Recognition of the flagellar protein FliT by a three-helix minibinder

A phenylalanine near the start of one of the target's helices gives this site its character: a broad aromatic face, beside a short loop, with acidic residues close by. The target is FliT, a bacterial protein known as a chaperone in flagellar assembly, and the binder is a designed minibinder of 82 residues. Every structure described here is a computed model, and every effect on binding is a computational judgement of the interface, not the result of an experiment.

Target sequence: MEKNPYLTIMIQSLKKKSAVLDAIIELNIRQKEELENPGLDPDDFDACVEEKAKQIEQLELLDAGFQEVYDKIKADLQTNQQEYREEIAEMQEYIRRLTDKSATIQAQEARNKDLMTQKFASVRKQVKEVRKSQKVVNQYYKSMMKSGYMEPQFTDNKK
Starting design: MRRMSRLERLERLARAIERYLDLYYDGRGTGGAIKRRLLSAFRFLAAFYDPDDDEMRRVLRRLRRLLRRFIDDDFFRRYARR

Here is the predicted structure of the unmutated complex.
Amino acid sequence: MEKNPYLTIMIQSLKKKSAVLDAIIELNIRQKEELENPGLDPDDFDACVEEKAKQIEQLELLDAGFQEVYDKIKADLQTNQQEYREEIAEMQEYIRRLTDKSATIQAQEARNKDLMTQKFASVRKQVKEVRKSQKVVNQYYKSMMKSGYMEPQFTDNKK
Amino acid sequence: MRRMSRLERLERLARAIERYLDLYYDGRGTGGAIKRRLLSAFRFLAAFYDPDDDEMRRVLRRLRRLLRRFIDDDFFRRYARR
């Protein structure tokens, strides 16, 4: 029995969606590791976010393509389901797999949200500490320039 | 191009994380975007739903739970009829 070319395209779209979700699962693992790294660089954080956005854009293209083909064959599929039973079952199995991967990603996103909240608070605290330190240095420099203590002060050993 | 100070890097990192958290709280984060892109798959599954197929009924229920933040009951009922 020859396969219907529309159904072949639809199955391939689901397979490609599955690969995109696998890539997102991997990017979420990377994001977790970045958020746990005390030396996280903003460029590395932005790069991971950008890579996920590209994968989501790929999902959009695949979803639009799947829906376009489905709209063309929907009536035939609904009327002749027995003829296409094997292809429908194959697509249903891929959808089961997509459902499982989406649940994994949902759990990853919740965990990574918690890590981001903690990291944001930590980074904000560090910003305040650096700003406070800079203010103290600037006040010392301003006081030093006003008094002229730079070089005679060293030789006095008064402090 | 100039090198960023430690303070500049920390401030930029804080803004980057905050921007991403804002997207997540508004429901536009990666999880929400992925679920919206699965609506066509849900629509297909619902259209070929066999109530006597226990395995597929379980998959449909899981999909409905995953998508419920993006599908209210009225939207879900309309979508399932297609």
């Amino acid at each position: 029995m020859e396969k219907n070319p529309y159904l072949t395209i639809m199955i391939q779209s689901l397979k490609k969606k599955s690969a995109v979700l696998d890539a997102i699962i991997e990017l979420n693992i990377r994001q977790k590791e970045e958020l746990e790294n005390p030396g996280l660089d903003p460029d590395d954080f932005d790069a991971c976010v950008e890579e996920k956005a590209k994968q989501i854009e790929q999902l959009e293209l695949l979803d639009a393509g799947f829906q376009e083909v489905y709209d063309k064959i929907k009536a035939d599929l609904q009327t002749n389901q027995q003829e296409y039973r094997e292809e429908i079952a194959e697509m249903q199995e891929y959808i089961r797999r997509l459902t499982d991967k989406s649940a994994t990603i949902q759990a990853q996103e919740a965990r990574n949200k918690d890590l981001m909240t903690q990291k944001f608070a930590s980074v904000r605290k560090q910003v305040k500490e650096v700003r406070k330190s800079q203010k103290v240095v600037n006040q010392y420099y301003k006081s030093m320039m006003k008094s002229g203590y730079m070089e005679p002060q060293f030789t006095d050993n008064k402090k | 191009m100039r090198r960023m100070s430690r303070l500049e890097r920390l401030e930029r990192l804080a803004r980057a994380i905050e921007r991403y958290l804002d997207l997540y709280y508004d429901g536009r984060g990666t999880g929400g975007a992925i679920k919206r892109r699965l609506l066509s798959a849900f629509r297909f599954l619902a259209a070929f739903y066999d109530p006597d197929d226990d395995e597929m009924r379980r998959v449909l229920r899981r999909l409905r739970r995953l998508l419920r933040r993006f599908i209210d009951d009225d939207f879900f009922r309309r979508y399932a009829r297609r």

The phenylalanine is Phe45 of the target. In the starting model, Leu13, Ala16, Ile17 and Tyr20 of the binder's first helix gather around it, while Arg12 forms salt bridges with the target's Asp43 and Asp46. The binder's second helix lies along a largely nonpolar stretch of the target that includes Ile88, Ile95 and Ile105, and its third helix runs past Arg96, Thr99 and Asp100. Each mutant below is built on the running best, which at the outset is the starting design.

The first mutant carries Arg9Ile and Tyr20Ser, both in helix 1. Following these mutations, the target is predicted to be bound far worse than by the running best, which stays as it is. Arg9 sits at the edge of the site and only grazes the target's Pro42. Tyr20 is more deeply engaged, lying against Phe45, Val49 and Met116 and hydrogen-bonding to Lys52. The model of the mutant gives no reliable placement on the target, so its new contacts cannot be read. Serine is too small to replace the tyrosine ring, which may contribute to the loss, but the two mutations are not separated.

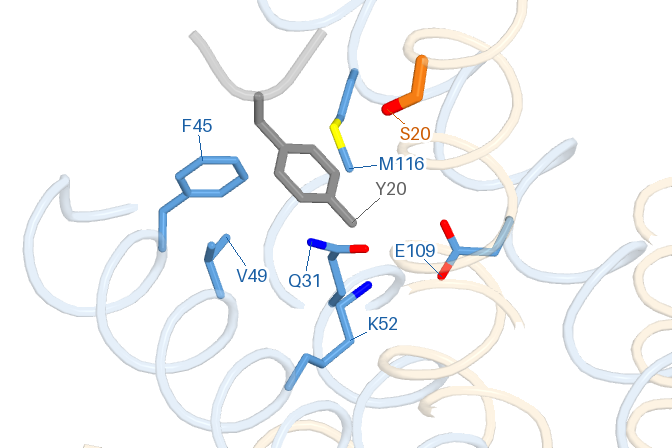
Close-up of Tyr20Ser, laid onto the earlier design's pose, with the old side chain in gray, the new one in orange and target residues, including Phe45, Val49, Lys52 and Met116, in blue. Each close-up shows one of several predicted models, with close polar atoms joined by dashes; the text counts only contacts that most of the models share.

The next mutant combines Ile17Met in helix 1 with Phe48Leu in helix 2. With both applied, binding to the target is presumably enhanced, and this mutant becomes the running best. Met17 keeps all the neighbors of Ile17: the target's Phe45, Met116, Lys119 and Phe120. Leu48 gives up Phe48's contact with Tyr70 but stays against Leu77, Gln78, Gln81 and Ile88. Elsewhere, Arg37 exchanges a salt bridge with the target's Glu60 for one with Asp63. These contacts do not explain the gain, nor do they show which mutation brings it.

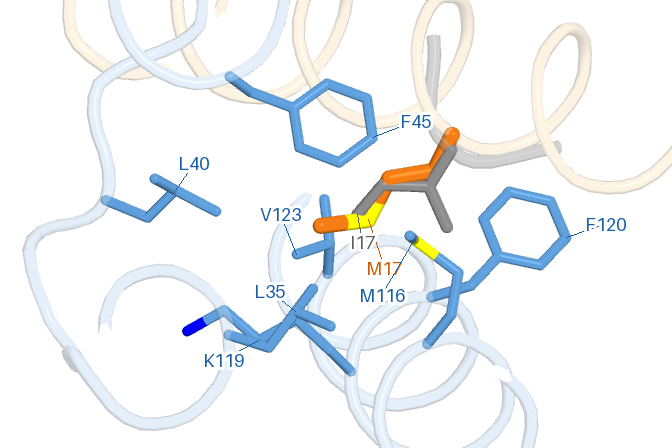
Close-up of Ile17Met beside target residues Phe45, Met116, Lys119 and Phe120.

Arg6Lys, in helix 1, and Met56Gln, in helix 3, come together in the following mutant. Swapping them in is expected to leave the binder a far weaker binder of the target, so the running best is unchanged. Arg6 hydrogen-bonds to the target's Gln126; Lys6 loses that bond and comes only marginally near Val130. Gln56 keeps Met56's contact with the target's Gln92 and adds a hydrogen bond to it. The contacts lost are therefore at position 6, which hints that the lysine is the costlier change, though no mutant tests it alone.

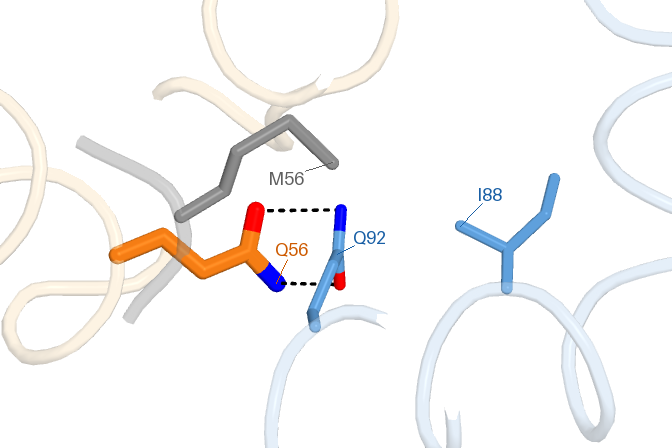
Close-up of Met56Gln beside target residues Ile88 and Gln92.

Tyr20Glu and Tyr24Phe alter two aromatic positions of helix 1. Once they are made, the binder is predicted to grip the target about as tightly as the running best does, and the running best is kept. Glu20 still lies against the target's Phe45, Val49 and Met116, but the hydrogen bonds of Tyr20 to Gln31 and Lys52 disappear. Phe24 keeps Tyr24's contact with Lys113 and also reaches Glu109. The retained packing may offset the lost hydrogen bonds, but with two mutations present, neither can be called neutral by itself.

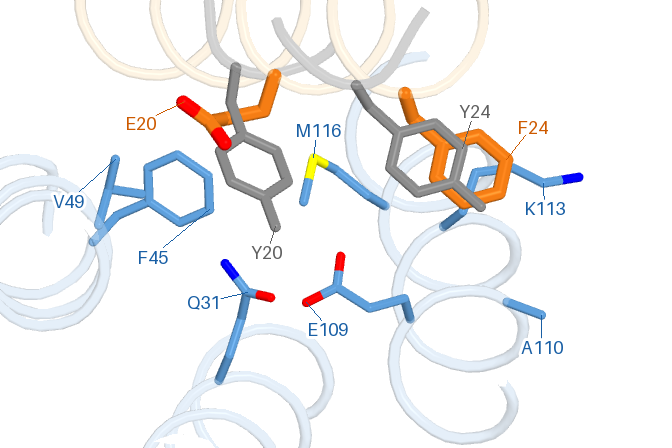
Close-up of Tyr20Glu and Tyr24Phe beside target residues including Phe45, Val49, Glu109, Lys113 and Met116.

Arg62Gln, in helix 3, is a single mutation. It is binding to the target that is assessed, and the mutant is predicted to bind about as strongly as the running best, which stays in place. Arg62 rests on the target's Thr99 and forms a salt bridge with Asp100. Gln62, uncharged and shorter, has only slight contact with Arg96, Thr99 and Asp100. In this setting, the salt bridge seems to add little to the predicted binding.

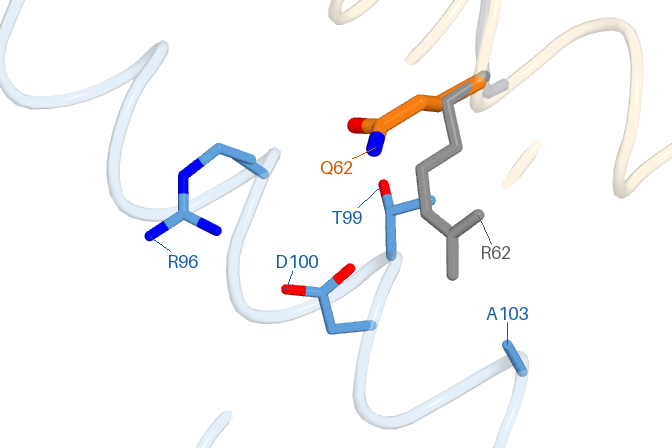
Close-up of Arg62Gln beside target residues Arg96, Thr99, Asp100 and Ala103.

Tyr25Phe, at the end of helix 1, is joined by Phe70Leu in helix 3. Following these mutations, the target is predicted to be bound worse than by the running best, which is retained. Tyr25 both lies against the target's Lys113 and hydrogen-bonds to it; Phe25 has no hydroxyl and keeps only the packing. Leu70 still touches Gln106, as Phe70 does. The missing hydrogen bond is a plausible cause, but a contribution from position 70 cannot be excluded.

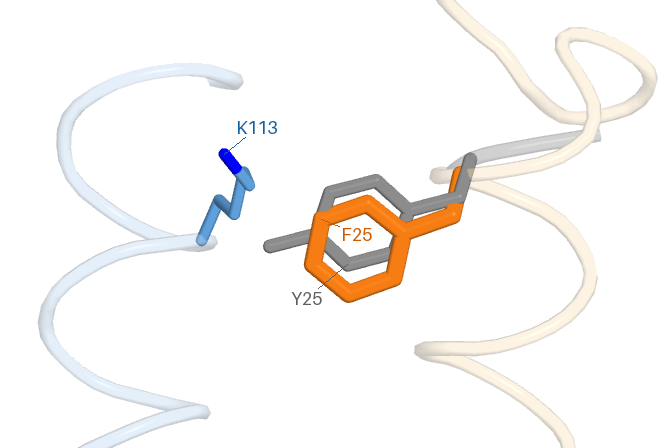
Close-up of Tyr25Phe beside target residue Lys113.

Leu7Glu and Glu11Phe lie one turn apart in helix 1. With both applied, binding to the target is presumably much reduced, and the running best stands. Leu7 covers the target's Val127, Val130 and Arg131, whereas Glu7 keeps only Val130. Glu11 sits against Val127 and forms a salt bridge with Arg131; Phe11 exchanges that bridge for contact with Val130. A charged side chain is poorly suited to the valines, and Arg131 loses its ionic partner. Both effects may matter, and the mutant cannot divide the loss between them.

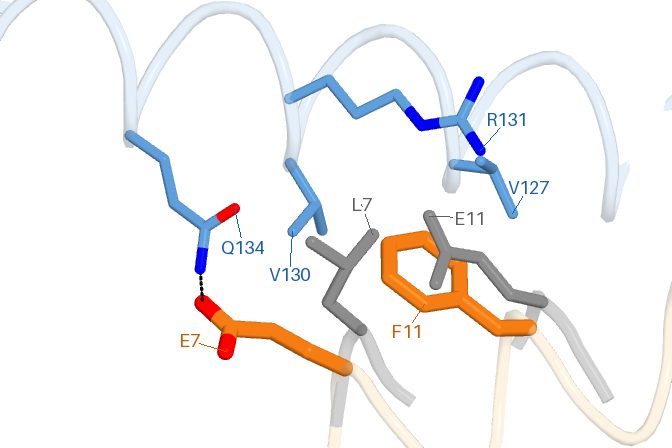
Close-up of Leu7Glu and Glu11Phe beside target residues Val127, Val130, Arg131 and Gln134.

Leu48Ala returns to the end of helix 2, now as a single mutation. Swapping it in is expected to leave the binder a far weaker binder of the target, and the running best does not change. Leu48 touches the target's Leu77, Gln78, Gln81 and Ile88, while Ala48 reaches only Ile88. The likely reason is size: alanine leaves much of this nonpolar contact unfilled.

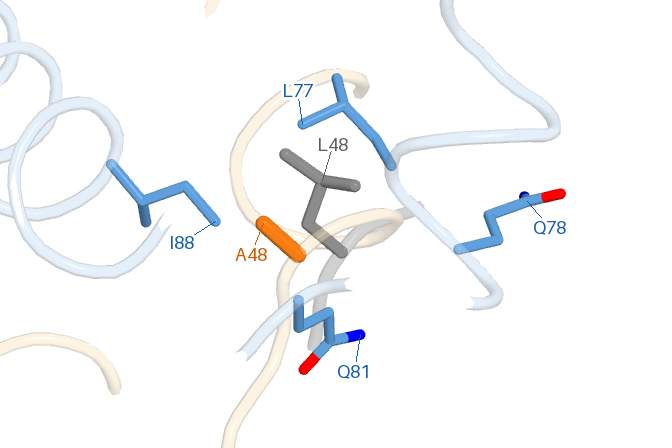
Close-up of Leu48Ala beside target residues Leu77, Gln78, Gln81 and Ile88.

Arg12Met and Met17Pro both fall within helix 1. Once they are made, the binder is predicted to grip the target far more loosely than the running best does, so the running best is kept. Arg12 lies on the target's Pro42 and pairs with Asp43 and Asp46; Met12, without a charge, only skims Asp46. Pro17 retains Met116 and Phe120 but loses Phe45 and Lys119. Proline also fits badly inside a helix, and the loss of other helix 1 contacts, such as Leu7 with Arg131, is consistent with a disturbance there. The two mutations remain unseparated.

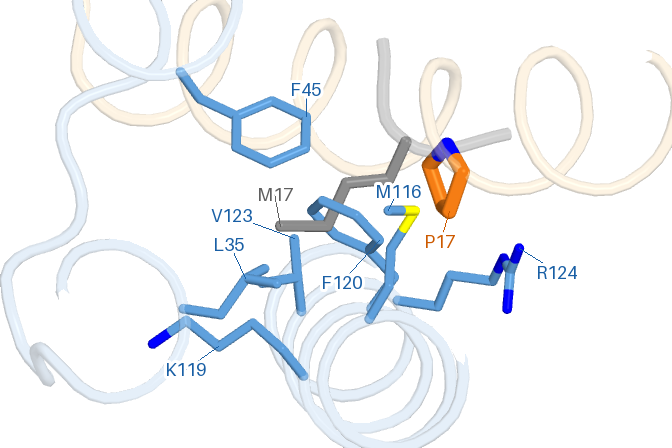
Close-up of Met17Pro beside target residues including Phe45, Met116, Lys119 and Phe120.

Leu63Ile is a small change of shape in helix 3. It is again binding to the target that is assessed, and the mutant is predicted to bind about as strongly as the running best, which carries on unchanged. Leucine and isoleucine both lie against the target's Thr99. They are equal in size and similarly nonpolar, which probably explains the tolerance.

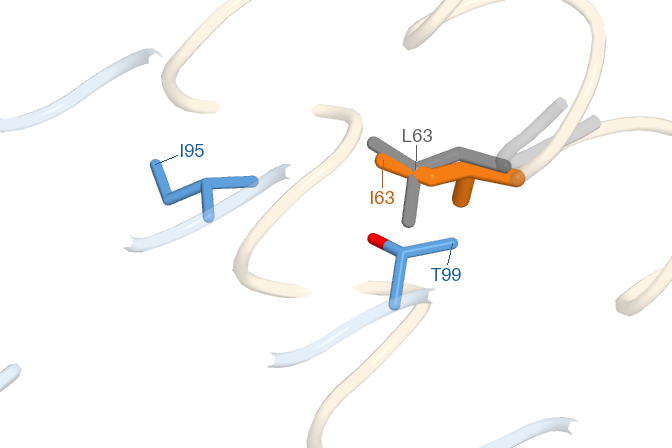
Close-up of Leu63Ile beside target residues Ile95 and Thr99.

Gly31Ala is made near the start of helix 2. Following this mutation, the target is predicted to be bound better than by the running best, and the mutant takes its place. Gly31 has only marginal contact with the target's Glu109, whereas Ala31 rests against it. Tyr20 also gains a hydrogen bond to Glu109 while giving up its contact with Phe45. The added methyl group probably helps by filling space beside Glu109.

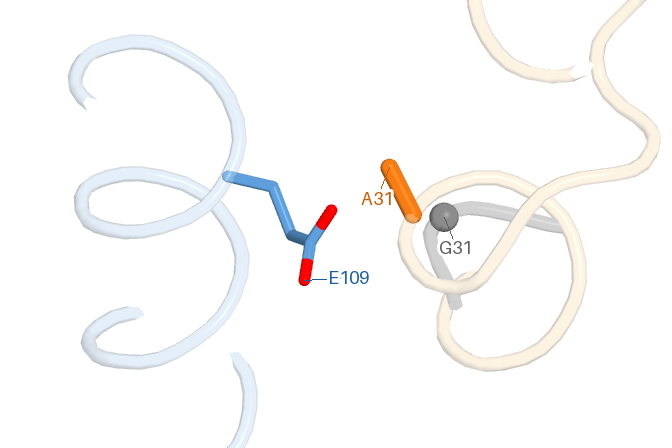
Close-up of Gly31Ala beside target residue Glu109.

Ile34Val trims a nonpolar side chain in helix 2. With it applied, binding to the target is presumably reduced, and the running best remains. Both Ile34 and Val34 lie against the target's Ser102 and Ile105, so the list of neighbors at this position is the same. Valine is smaller, and a less complete fit is a reasonable inference, though the contacts do not prove it.

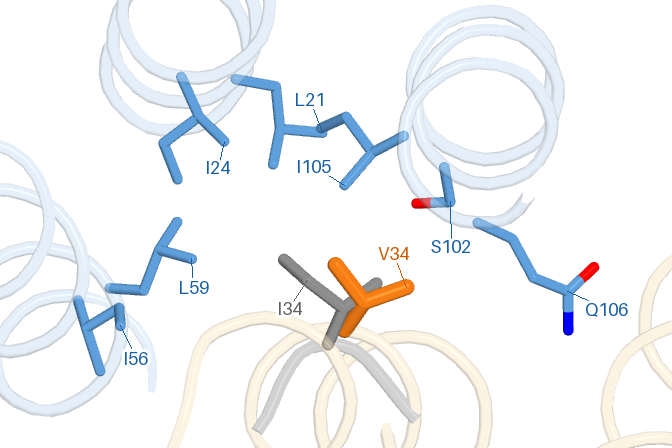
Close-up of Ile34Val beside target residues including Leu59, Ser102 and Ile105.

Leu38Ala lies one turn further along helix 2. Swapping it in is expected to leave the binder a weaker binder of the target, and the running best is unchanged. Leu38 covers the target's Thr99 and Ser102; Ala38 has no lasting contact with the target. The short side chain presumably cannot reach across.

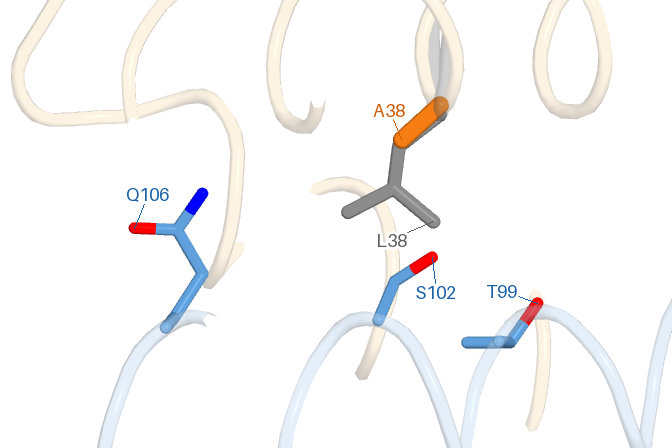
Close-up of Leu38Ala beside target residues Thr99, Ser102 and Gln106.

Thr30Ala is at the beginning of helix 2. Once it is made, the binder is predicted to grip the target more loosely than the running best does, and the running best stays. Thr30 lies against the target's Glu109; Ala30 does too, and touches Ile56 as well. Other contacts shift, with Ala33 leaving Ile56 and Ala14 leaving Phe120, but these changes do not clearly explain the result.

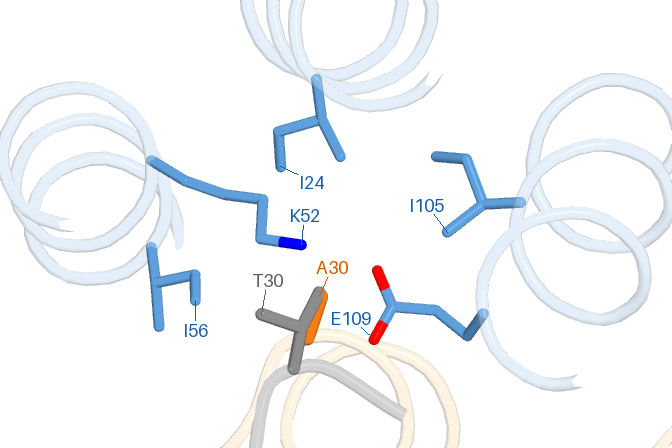
Close-up of Thr30Ala beside target residues including Ile56, Ile105 and Glu109.

Ile34Val and Arg62Gln, each already seen, are now combined. It is binding to the target that is assessed, and the double mutant is predicted to bind far less strongly than the running best, which is kept. Val34 again holds Ser102 and Ile105 of the target, and Gln62 replaces the salt bridge to Asp100 with a hydrogen bond. Tyr20 loses its hydrogen bond to Gln31. Ile34Val alone is already unfavorable, while Arg62Gln alone is neutral in an earlier background, without Gly31Ala. The contacts do not reveal why the pair fares so poorly.

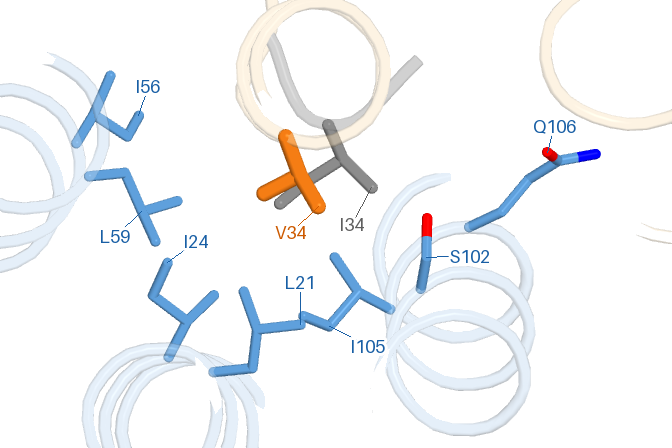
Close-up of Ile34Val, from the double mutant, beside target residues including Leu59, Ser102 and Ile105.

The overall best is thus the Gly31Ala mutant, which also carries Ile17Met and Phe48Leu. It is predicted to bind far better than the starting design.

Final design: MRRMSRLERLERLARAMERYLDLYYDGRGTAGAIKRRLLSAFRFLAALYDPDDDEMRRVLRRLRRLLRRFIDDDFFRRYARR

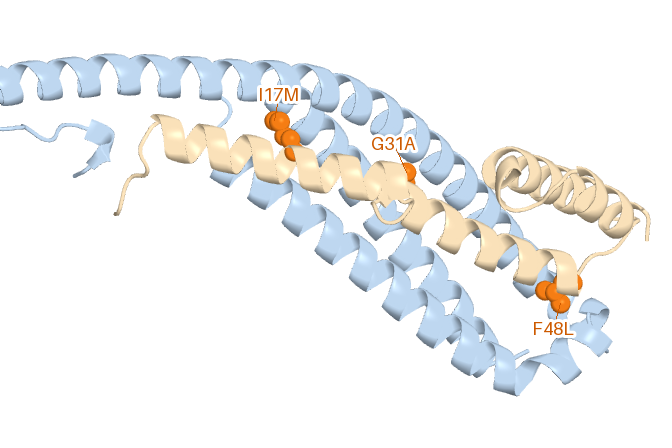
The whole final complex, with the target in pale blue, the binder in pale orange and the side chains that differ from the start as orange spheres.

What this target wants from a binder, as far as the predictions show, is a nonpolar core framed by well-placed charges. Along helix 2, they favor full-sized aliphatic side chains: isoleucine over valine at 34, and leucine over alanine at 38 and 48. Alanine is favored over glycine at 31, beside the target's Glu109, and threonine over alanine at 30, for reasons that stay unclear. In helix 1, methionine serves at 17, next to Phe45 and Phe120, and proline there is best avoided, although it is tested only alongside the loss of Arg12. The predictions also favor keeping Leu7 against the target's valines, Glu11 opposite Arg131, Arg12 opposite Asp43 and Asp46, Arg6 near Gln126 and Tyr25 at Lys113; each of these rests on paired mutations and is less certain. Position 20 accepts tyrosine, or glutamate when paired with Tyr24Phe, while serine appears only in a failing pair. Helix 3 is more forgiving: leucine and isoleucine are equivalent at 63, and glutamine at 62 is tolerated in one background but not shown to be safe in the final one. Above all, the predictions advise against shrinking the nonpolar contacts of helix 2 or placing a charge against the target's valines.